# Editing a minibinder against archaeal prefoldin subunit alpha

Target, prefoldin subunit alpha: MDQEKVMEYQMIEKQIQQLSQTLQSIESNAEEINKIIKSLDDFKNLKKGDKILVPVANGIFAEATLENVDKLKVNVGNHIVVDKNVEGAKKIIEVQLKDLEQYKEETVQYYEQMYEKIQELQHDLMKKEAGSKKEN

Starting binder: SPELESIKIDISGYSPAVQELLRQFMDRVRLLARGSTGEGDEEDFRKVIEAARDALAKHLPGGELDEAVAAMRKFAAEMLAVIRQ

Modelled complex:
């Protein structure tokens, strides 16, 4: 009985650690998505013929000339590319951010439930130890 | 967007690999529908259907592939109808 509760405590502890790592990943992804939204807003200031820098590798850029500012290529998964203007691309990205924010809320709620369970188990285990010592 | 999430393909009769491909297809069309500006949806859905068809062809013989493609086209048409309301 005590051994089962100790094992349950350890399992929940590991689950809380995994949820914490998931929340860190969610926050990192949200930061990247917000940077994309800001970049799309900045893109509105560009015109056909403007020179831009495109990344080739870590810290190395090539100069390119913007050919089309009215049609962006948007990857919607597994290299499937659709054409969108800036507003359409931004709307797709905002849907993804909304989904990530919902996932964050669900993950926080589950984290809080697990934290309540571990506090209850810790309290129960300390009560049992105190009772066993008193009866000796 | 509850209406968009309720439209589904019945994938229970397919292998796990095919089920995953069809799930990915539905997710991509839903993303495009939720992010629609009202322009280009038919072309966008066609591109997603074509990519999914090419992936499914590696797992499904011709007749089953044709059935899956028909189901995908029906799914996209239903999604388009919801967007246009």
């Amino acid at each position: 009985m005590d051994q089962e509760k100790v094992m349950e405590y350890q399992m929940i502890e590991k689950q809380i650690q995994q949820l914490s790592q998931t929340l860190q990943s969610i926050e990192s992804n949200a930061e990247e998505i917000n940077k994309i939204i800001k970049s799309l807003d900045d893109f509105k200031n560009l015109k056909k013929g403007d020179k831009i820098l495109v990344p080739v590798a870590n810290g190395i850029f090539a100069e390119a000339t913007l050919e089309n500012v009215d049609k962006l290529k948007v990857n919607v998964g597994n290299h499937i590319v659709v054409d969108k203007n800036v507003e359409g691309a931004k709307k797709i990205i905002e849907v993804q951010l909304k989904d990530l924010e919902q996932y964050k809320e669900e993950t926080v709620q589950y984290y809080e439930q697990m934290y309540e369970k571990i506090q209850e188990l810790q309290h129960d285990l300390m009560k049992k130890e105190a009772g066993s010592k008193k009866e000796n | 967007s509850p209406e968009l999430e309720s439209i589904k393909i019945d994938i229970s009769g397919y292998s796990p690999a095919v089920q995953e491909l069809l799930r990915q297809f539905m997710d991509r069309v839903r993303l495009l529908a939720r992010g629609s500006t009202g322009e280009g949806d038919e072309e966008d859905f066609r591109k997603v259907i074509e990519a999914a068809r090419d992936a499914l062809a590696k797992h499904l013989p011709g007749g089953e592939l044709d059935e899956a493609v028909a189901a995908m086209r029906k799914f996209a048409a239903e999604m388009l109808a919801v967007i246009r309301q």

All structures and outcomes here come from a model that predicts and scores the interface, and none has been confirmed by experiment.

## The binder's helices and the target's strands

Q: Round 1 makes the edit A77G in binder helix 4, where the alanine has no lasting contact with the target. How does the score respond?

A: It is essentially unchanged, and the starting design remains the current lead. G77 has no lasting contact either, so the missing methyl group seems unimportant to the interface.

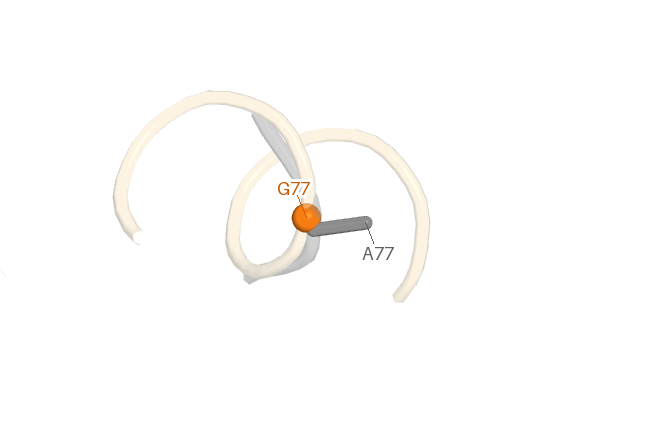
A77G, with the old side chain gray and the new one orange; target residues, blue in close-ups, are too distant to appear here. Throughout, dashed lines are the polar contacts of just the one model drawn; a bond that most other predictions lack is treated as absent in the text.

Q: Round 2 tries R28K/S36A/D44T/V48Q. R28 in helix 2 rests against target G77, N78 and I80, and the backbone of loop residue S36 hydrogen-bonds to target K91. In helix 3, D44 meets target V82 and forms a salt bridge with K84, while V48 grazes target I80. What happens?

A: The variant scores below the current lead. It docks differently, with K28 brushing target Q15 and Q18 and the other edited residues making no stable contact. Losing several polar interactions together may release the original pose.

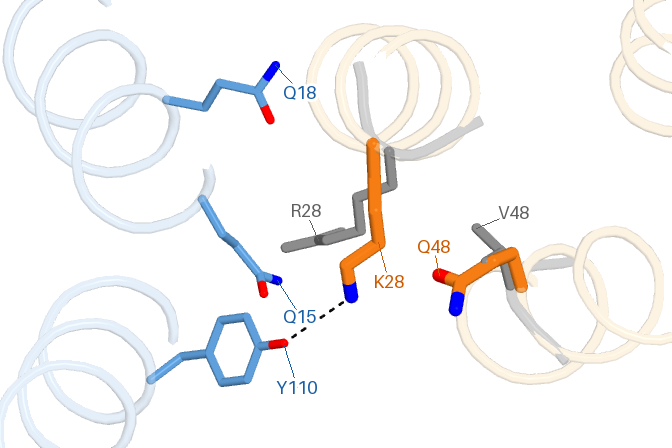
R28K/V48Q near target Q15, Q18 and Y110, with the old binder overlaid on the new pose.

Q: Round 3 tries R28D/S36Y/K47R/A51G. Besides R28 and S36, this changes two helix 3 residues: K47, salt-bridged to target D83, and A51, which lies against target I80. How does it fare?

A: Predicted affinity decreases sharply, and the model cannot place the binder reliably. Replacing the long, positive R28 with a short acid is a plausible cause, but the edits cannot be separated.

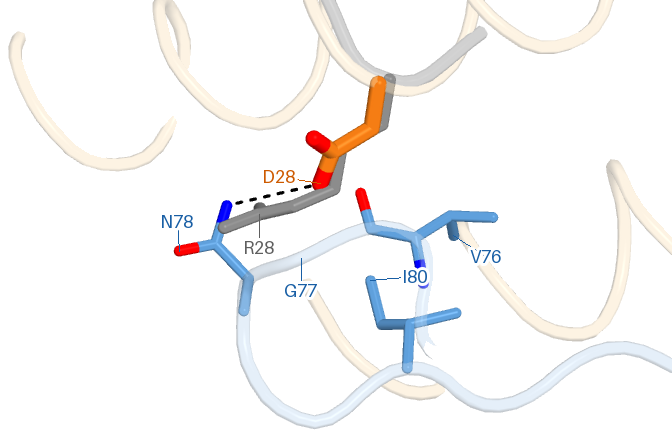
R28D with target V76, G77, N78 and I80.

Q: Round 4 tries R28N/R34F/K47R/A51T. R28, K47 and A51 face the target stretch from G77 to D83, while R34 in helix 2 touches target V95 and pairs with D99. What is the result?

A: This is a far poorer predicted binder, again without a dependable pose. Phenylalanine cannot form a salt bridge and asparagine lacks arginine's reach, so either may contribute.

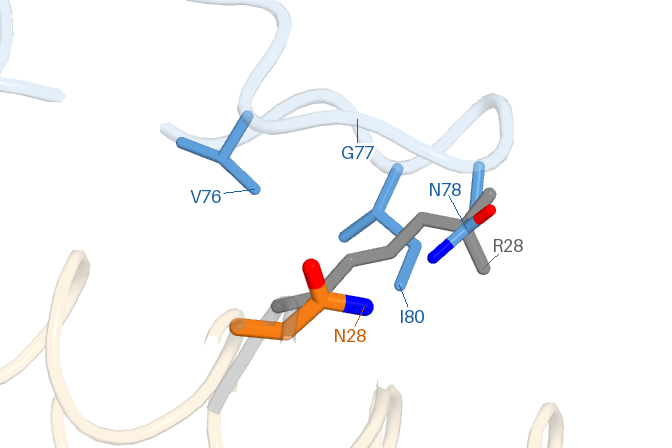
R28N with target V76, G77, N78 and I80.

Q: Round 5 makes D44E alone, lengthening the acid that contacts target V82 and K84. Does one extra methylene matter?

A: Yes, the design is inferior by the score. E44 keeps both contacts, but binder L32 loses target V82, and binder K47 loses its salt bridge to target D83. The longer side chain may hold its partner at the cost of its neighbours' fit.

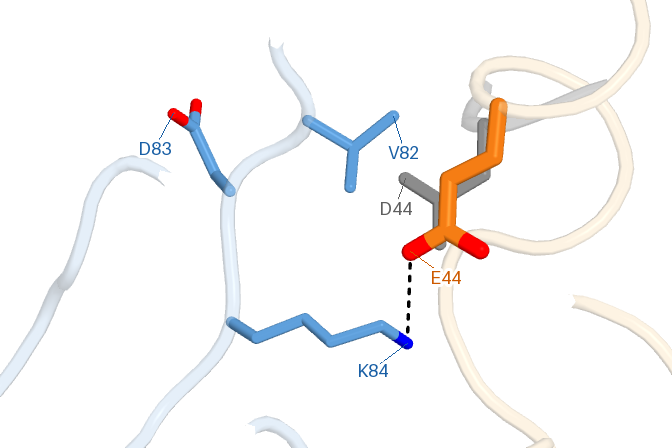
D44E beside target V82, D83 and K84.

## Helix 2 and its surroundings

Q: Round 6 tries L31I/G35Y in helix 2. L31 sits against target I92 and V95, and G35 skims G88, K91, I92 and V95 on the same target helix. What follows?

A: Predicted affinity decreases. The binder shifts, bringing I31 to target V76, N78 and I80, and Y35 to target V76, I92, V95 and Q96. New hydrogen bonds form, but binder L32 leaves target V82, and the S36 hydrogen bond and D44 salt bridge disappear. Tyrosine may be too bulky for the original arrangement.

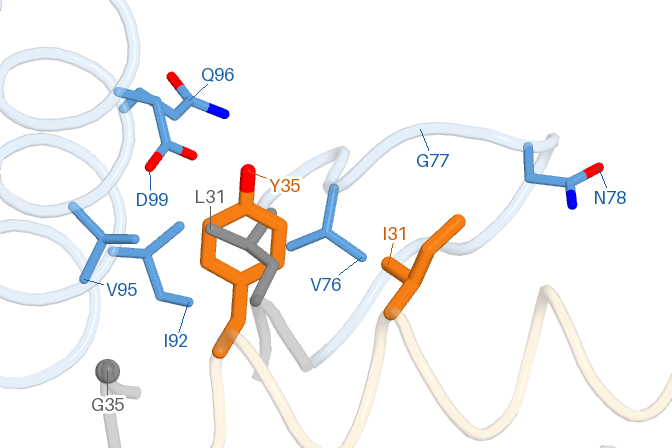
L31I/G35Y among target residues including V76, N78, I92, V95 and Q96.

Q: Round 7 makes R46Q, removing a helix 3 charge that has no regular partner on the target. What changes?

A: The score holds about level, and the edit is not kept. Q46 also stays clear of the target, although binder L31 picks up target Q96. This charge appears dispensable.

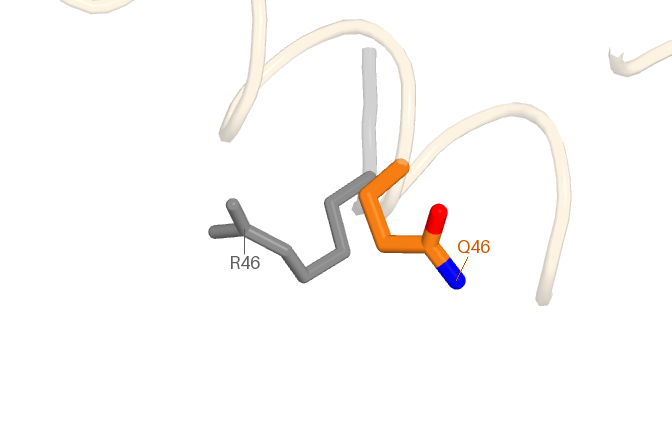
R46Q, with no target residue near enough to draw.

Q: Round 8 tries I9V/G35A/A51S/A77G. Loop residue I9 and helix 4 residue A77 lie outside the interface, G35 skims the target helix, and A51 meets target I80. How does this compare?

A: It scores above the current lead and replaces it, so all four edits carry forward. A35 nestles against target K91 and I92, and binder V48 joins S51 against target I80. V9 and G77 make no lasting contact. Alanine may fill a small gap at position 35 while steadying the helix, though its contribution is not isolated.

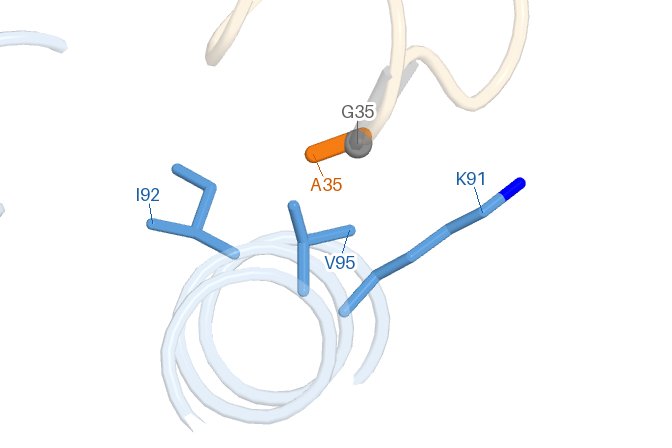
G35A facing target K91, I92 and V95.

Q: Round 9 tries Q24L/L31K/L32M/A35M along helix 2. Q24 hydrogen-bonds to target N78, L31 contacts target I92 and V95, L32 meets target V82, and A35 meets target K91 and I92. What is the effect?

A: The variant is greatly inferior by the score, and its placement is uncertain. A charge at hydrophobic position 31 and crowding at position 35 are both reasonable suspects.

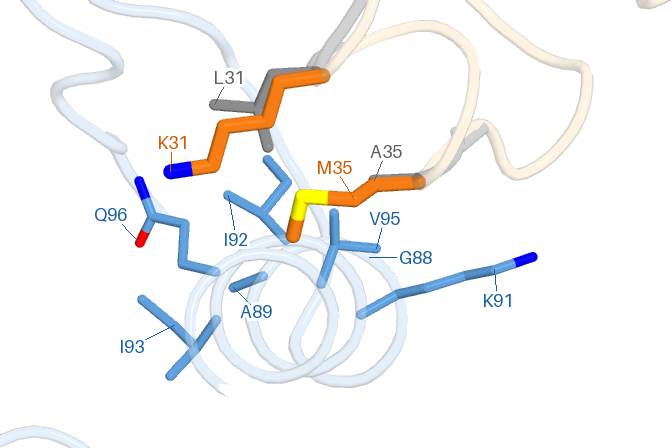
L31K/A35M overlaid on the earlier pose, near target residues including G88, K91, I92 and V95.

Q: Round 10 tries Q24L/L31H/R34Y/E39S. Q24 bonds to target N78, L31 and R34 lie along the target helix, and loop residue E39 just reaches target K84. Where does it rank?

A: It scores far below the current lead, with no trustworthy docking. The edits remove the side chains that bond to target N78 and D99 and make position 31 more polar, any of which could matter.

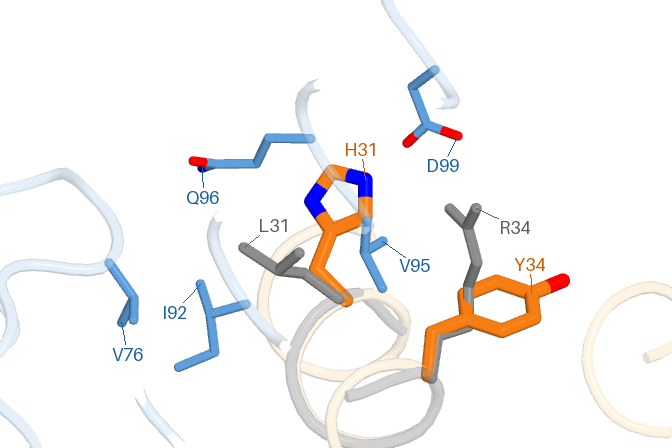
L31H/R34Y overlaid on the earlier pose, with target V76, I92, V95, Q96 and D99.

## The margins of the interface

Q: Round 11 tries A17P/V29A, at two helix 2 positions without stable target contacts. Does the score move?

A: Predicted affinity increases, and this becomes the current lead. Neither new residue engages the target, but binder K47 gains contact with target V82, and binder S51 hydrogen-bonds to the backbone of target N78. Proline restricts the backbone and alanine takes less room than valine, so the helices may settle differently.

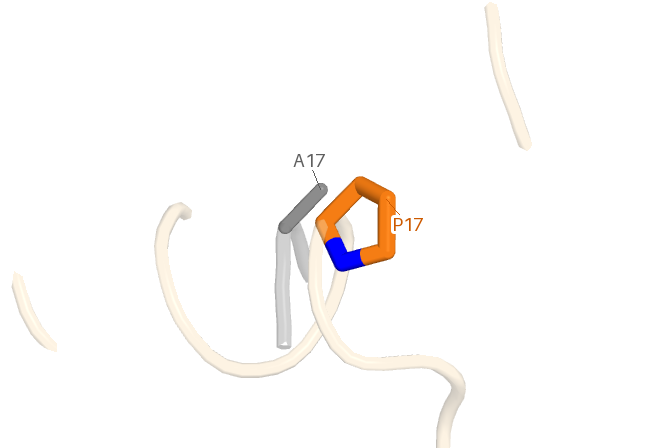
A17P, with no target residue within drawing range.

Q: Round 12 makes M26Q, placing a polar residue at another helix 2 position that does not engage the target. What happens?

A: The two designs score about alike, so M26 stays. Q26 finds no consistent target partner either, which may explain the tolerance.

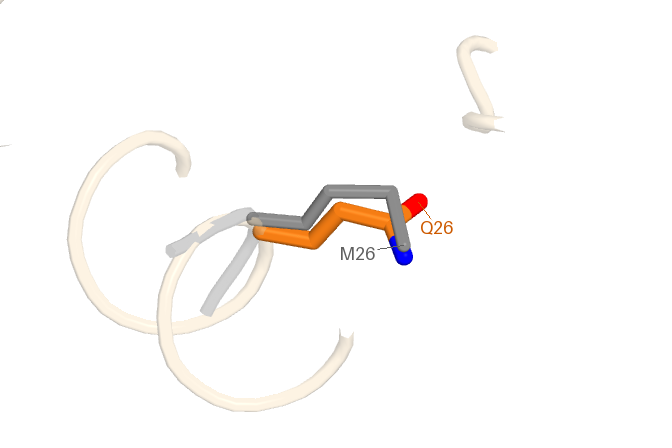
M26Q, with no target residue close enough to show.

Q: Round 13 makes D54A, removing a helix 3 acid with no persistent target contact. How does it fare?

A: It is a better predicted binder and becomes the current lead. A54 stays off the target, yet binder Q24 gains a hydrogen bond to target N78, and binder F25 settles against target N78 and I80. Binder S51 gives up its bond to the N78 backbone. Alanine's preference for helices may help indirectly, but its own contacts offer no explanation.

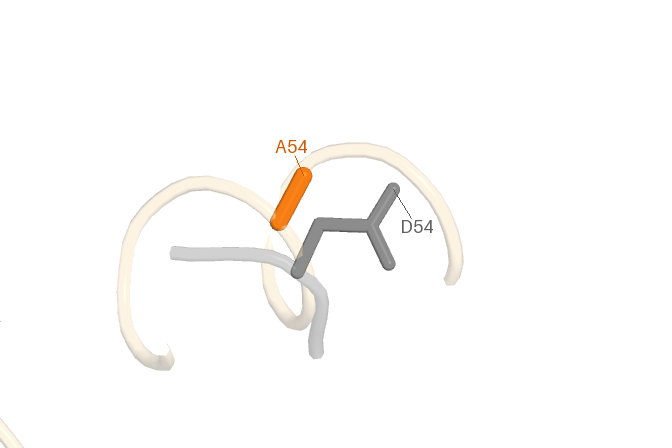
D54A, with no target residue near enough to appear.

## The target's N78 loop and neighbouring surfaces

Q: Round 14 tries F25H/A35I in helix 2. F25 lies against target N78 and I80, and A35 against target K91 and I92. What do these replacements do?

A: Predicted affinity decreases steeply. H25 keeps target N78 but loses I80, while I35 adds target K84 to the existing contacts. Binder R28, L31 and L32 lose their packing against target N78, Q96 and V76, respectively. Isoleucine may wedge the surfaces apart, and polar histidine may suit I80 less well.

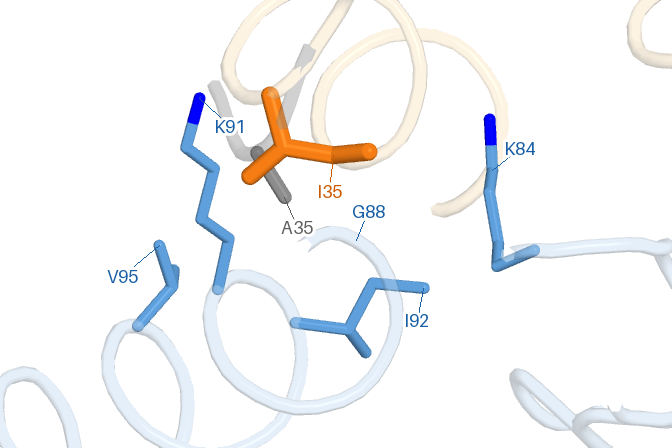
A35I with target K84, G88, K91, I92 and V95.

Q: Round 15 tries F25L/R28F/L31I/L32I. F25 and R28 cover target N78 and I80, with R28 also hydrogen-bonding to the backbone of target V76. L31 touches target V95 and Q96, and L32 touches target V76 and V82. What is the outcome?

A: The design is far inferior by the score. F28 covers the same patch but cannot make the hydrogen bond, L25 makes only glancing contact, and I32 loses target V82. I31 keeps its partners. Hydrophobicity alone seems unable to replace the original shapes and polar bonding.

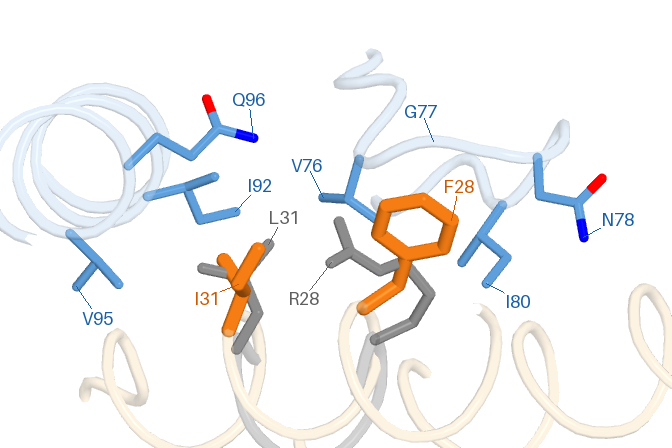
R28F/L31I near target V76, G77, N78, I80, I92, V95 and Q96.

Q: Round 16 makes S51A, restoring the starting residue. S51 touches target I80 and hydrogen-bonds to the backbone of H79. How much does its hydroxyl count?

A: The score is about even, and the current lead keeps S51. A51 retains the I80 contact without the bond, suggesting that a small side chain is sufficient here.

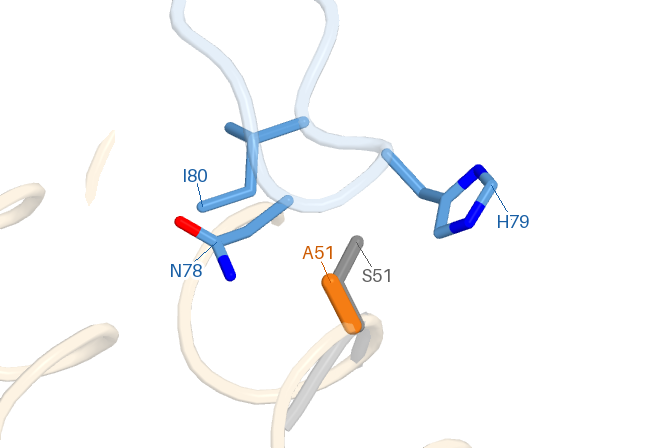
S51A beside target N78, H79 and I80.

Q: Round 17 makes K47V in helix 3. The lysine bonds to the backbone of target V81, lies along V82 and pairs with D83. How does valine compare?

A: It gives a poorer predicted binder. V47 only brushes target I80, V81 and V82, while binder F25 loses target N78 and I80 and binder L32 loses target V76. This strand probably suits lysine because it offers both a long chain for packing and a charged tip for polar bonds.

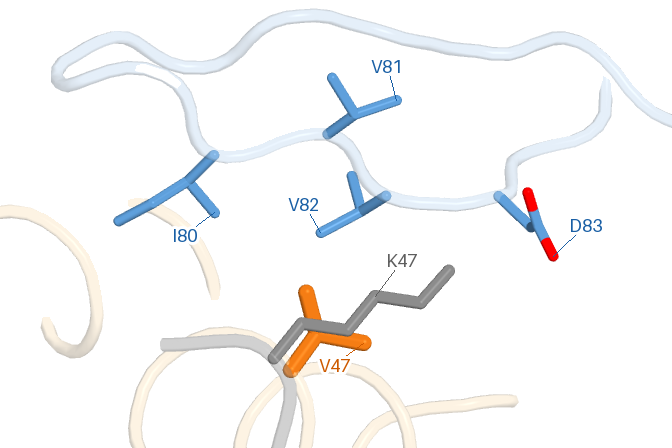
K47V opposite target I80, V81, V82 and D83.

Q: Round 18 tries R28F/R34E. R28 bonds to the backbone of target V76 and covers the adjoining loop, while R34 contacts target V95 and D99. What results from replacing both arginines?

A: The variant scores far below the current lead. F28 packs without the hydrogen bond, and E34 keeps target V95 but brings a negative charge close to D99. Binder F25 and L32 also lose contacts. Repulsion and the missing bond probably contribute, in unknown shares.

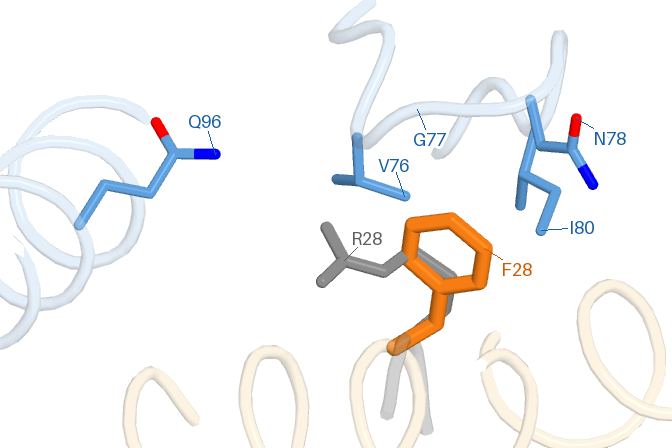
R28F with target V76, G77, N78, I80 and Q96.

Q: Round 19 tries L31M/A35V, where L31 meets target V95 and Q96 and A35 meets target K91 and I92. Both positions stay hydrophobic, so what happens?

A: Predicted affinity decreases greatly, and the model finds no convincing placement. Crowding by branched valine would fit the other results at position 35, although methionine at 31 may share the responsibility.

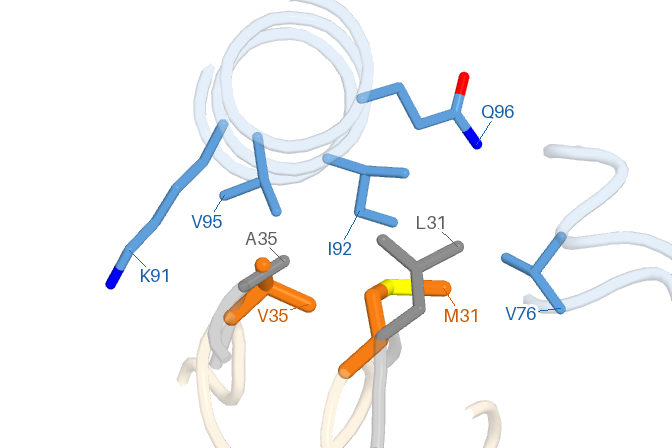
L31M/A35V with target V76, K91, I92, V95 and Q96.

## The whole interface

The best design overall comes from round 13. It carries I9V/A17P/V29A/G35A/A51S/D54A/A77G and scores far above the start.

Final binder: SPELESIKVDISGYSPPVQELLRQFMDRARLLARASTGEGDEEDFRKVIESARAALAKHLPGGELDEAVAAMRKFAGEMLAVIRQ

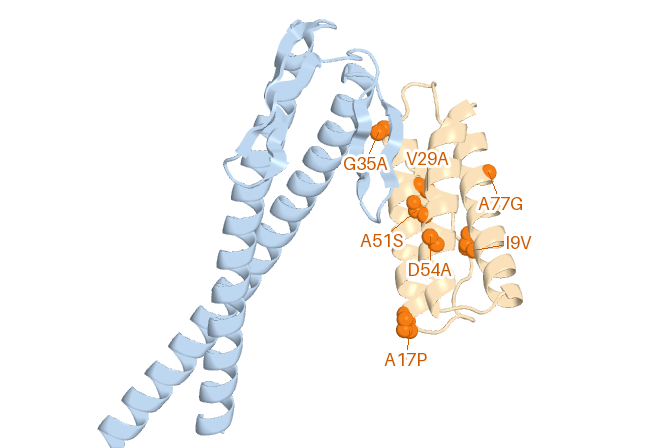
The final complex, with the target pale blue, the binder pale orange and side chains that differ from the start as orange spheres.

Along the target helix, the predictions favor leucine at binder position 31, a positive R34 opposite target D99, and a small A35 against target K91 and I92. Every variant with a residue larger than alanine at 35 scores lower, though always alongside other edits.

Around the target's N78 loop, the favored binder offers Q24 for a hydrogen bond, aromatic F25 over target I80, and R28 for both packing and a bond to the target V76 backbone. Binder L32 covers target V76 and V82. These preferences also rest on combined edits.

Along the target strand, single edits support a short acid at binder position 44 for target K84 and a long, positive lysine at 47 for target D83. Hydrophobic V48 and a small serine or alanine at 51 complete the binder's cover of target I80.

The predictions favor keeping these side chains and exploring positions outside the contact surface, where edits can improve the modelled fit indirectly. They argue against bulk at 35, polar residues at 31, an acid facing target D99, and replacements for R28 or K47 that give up their polar bonds.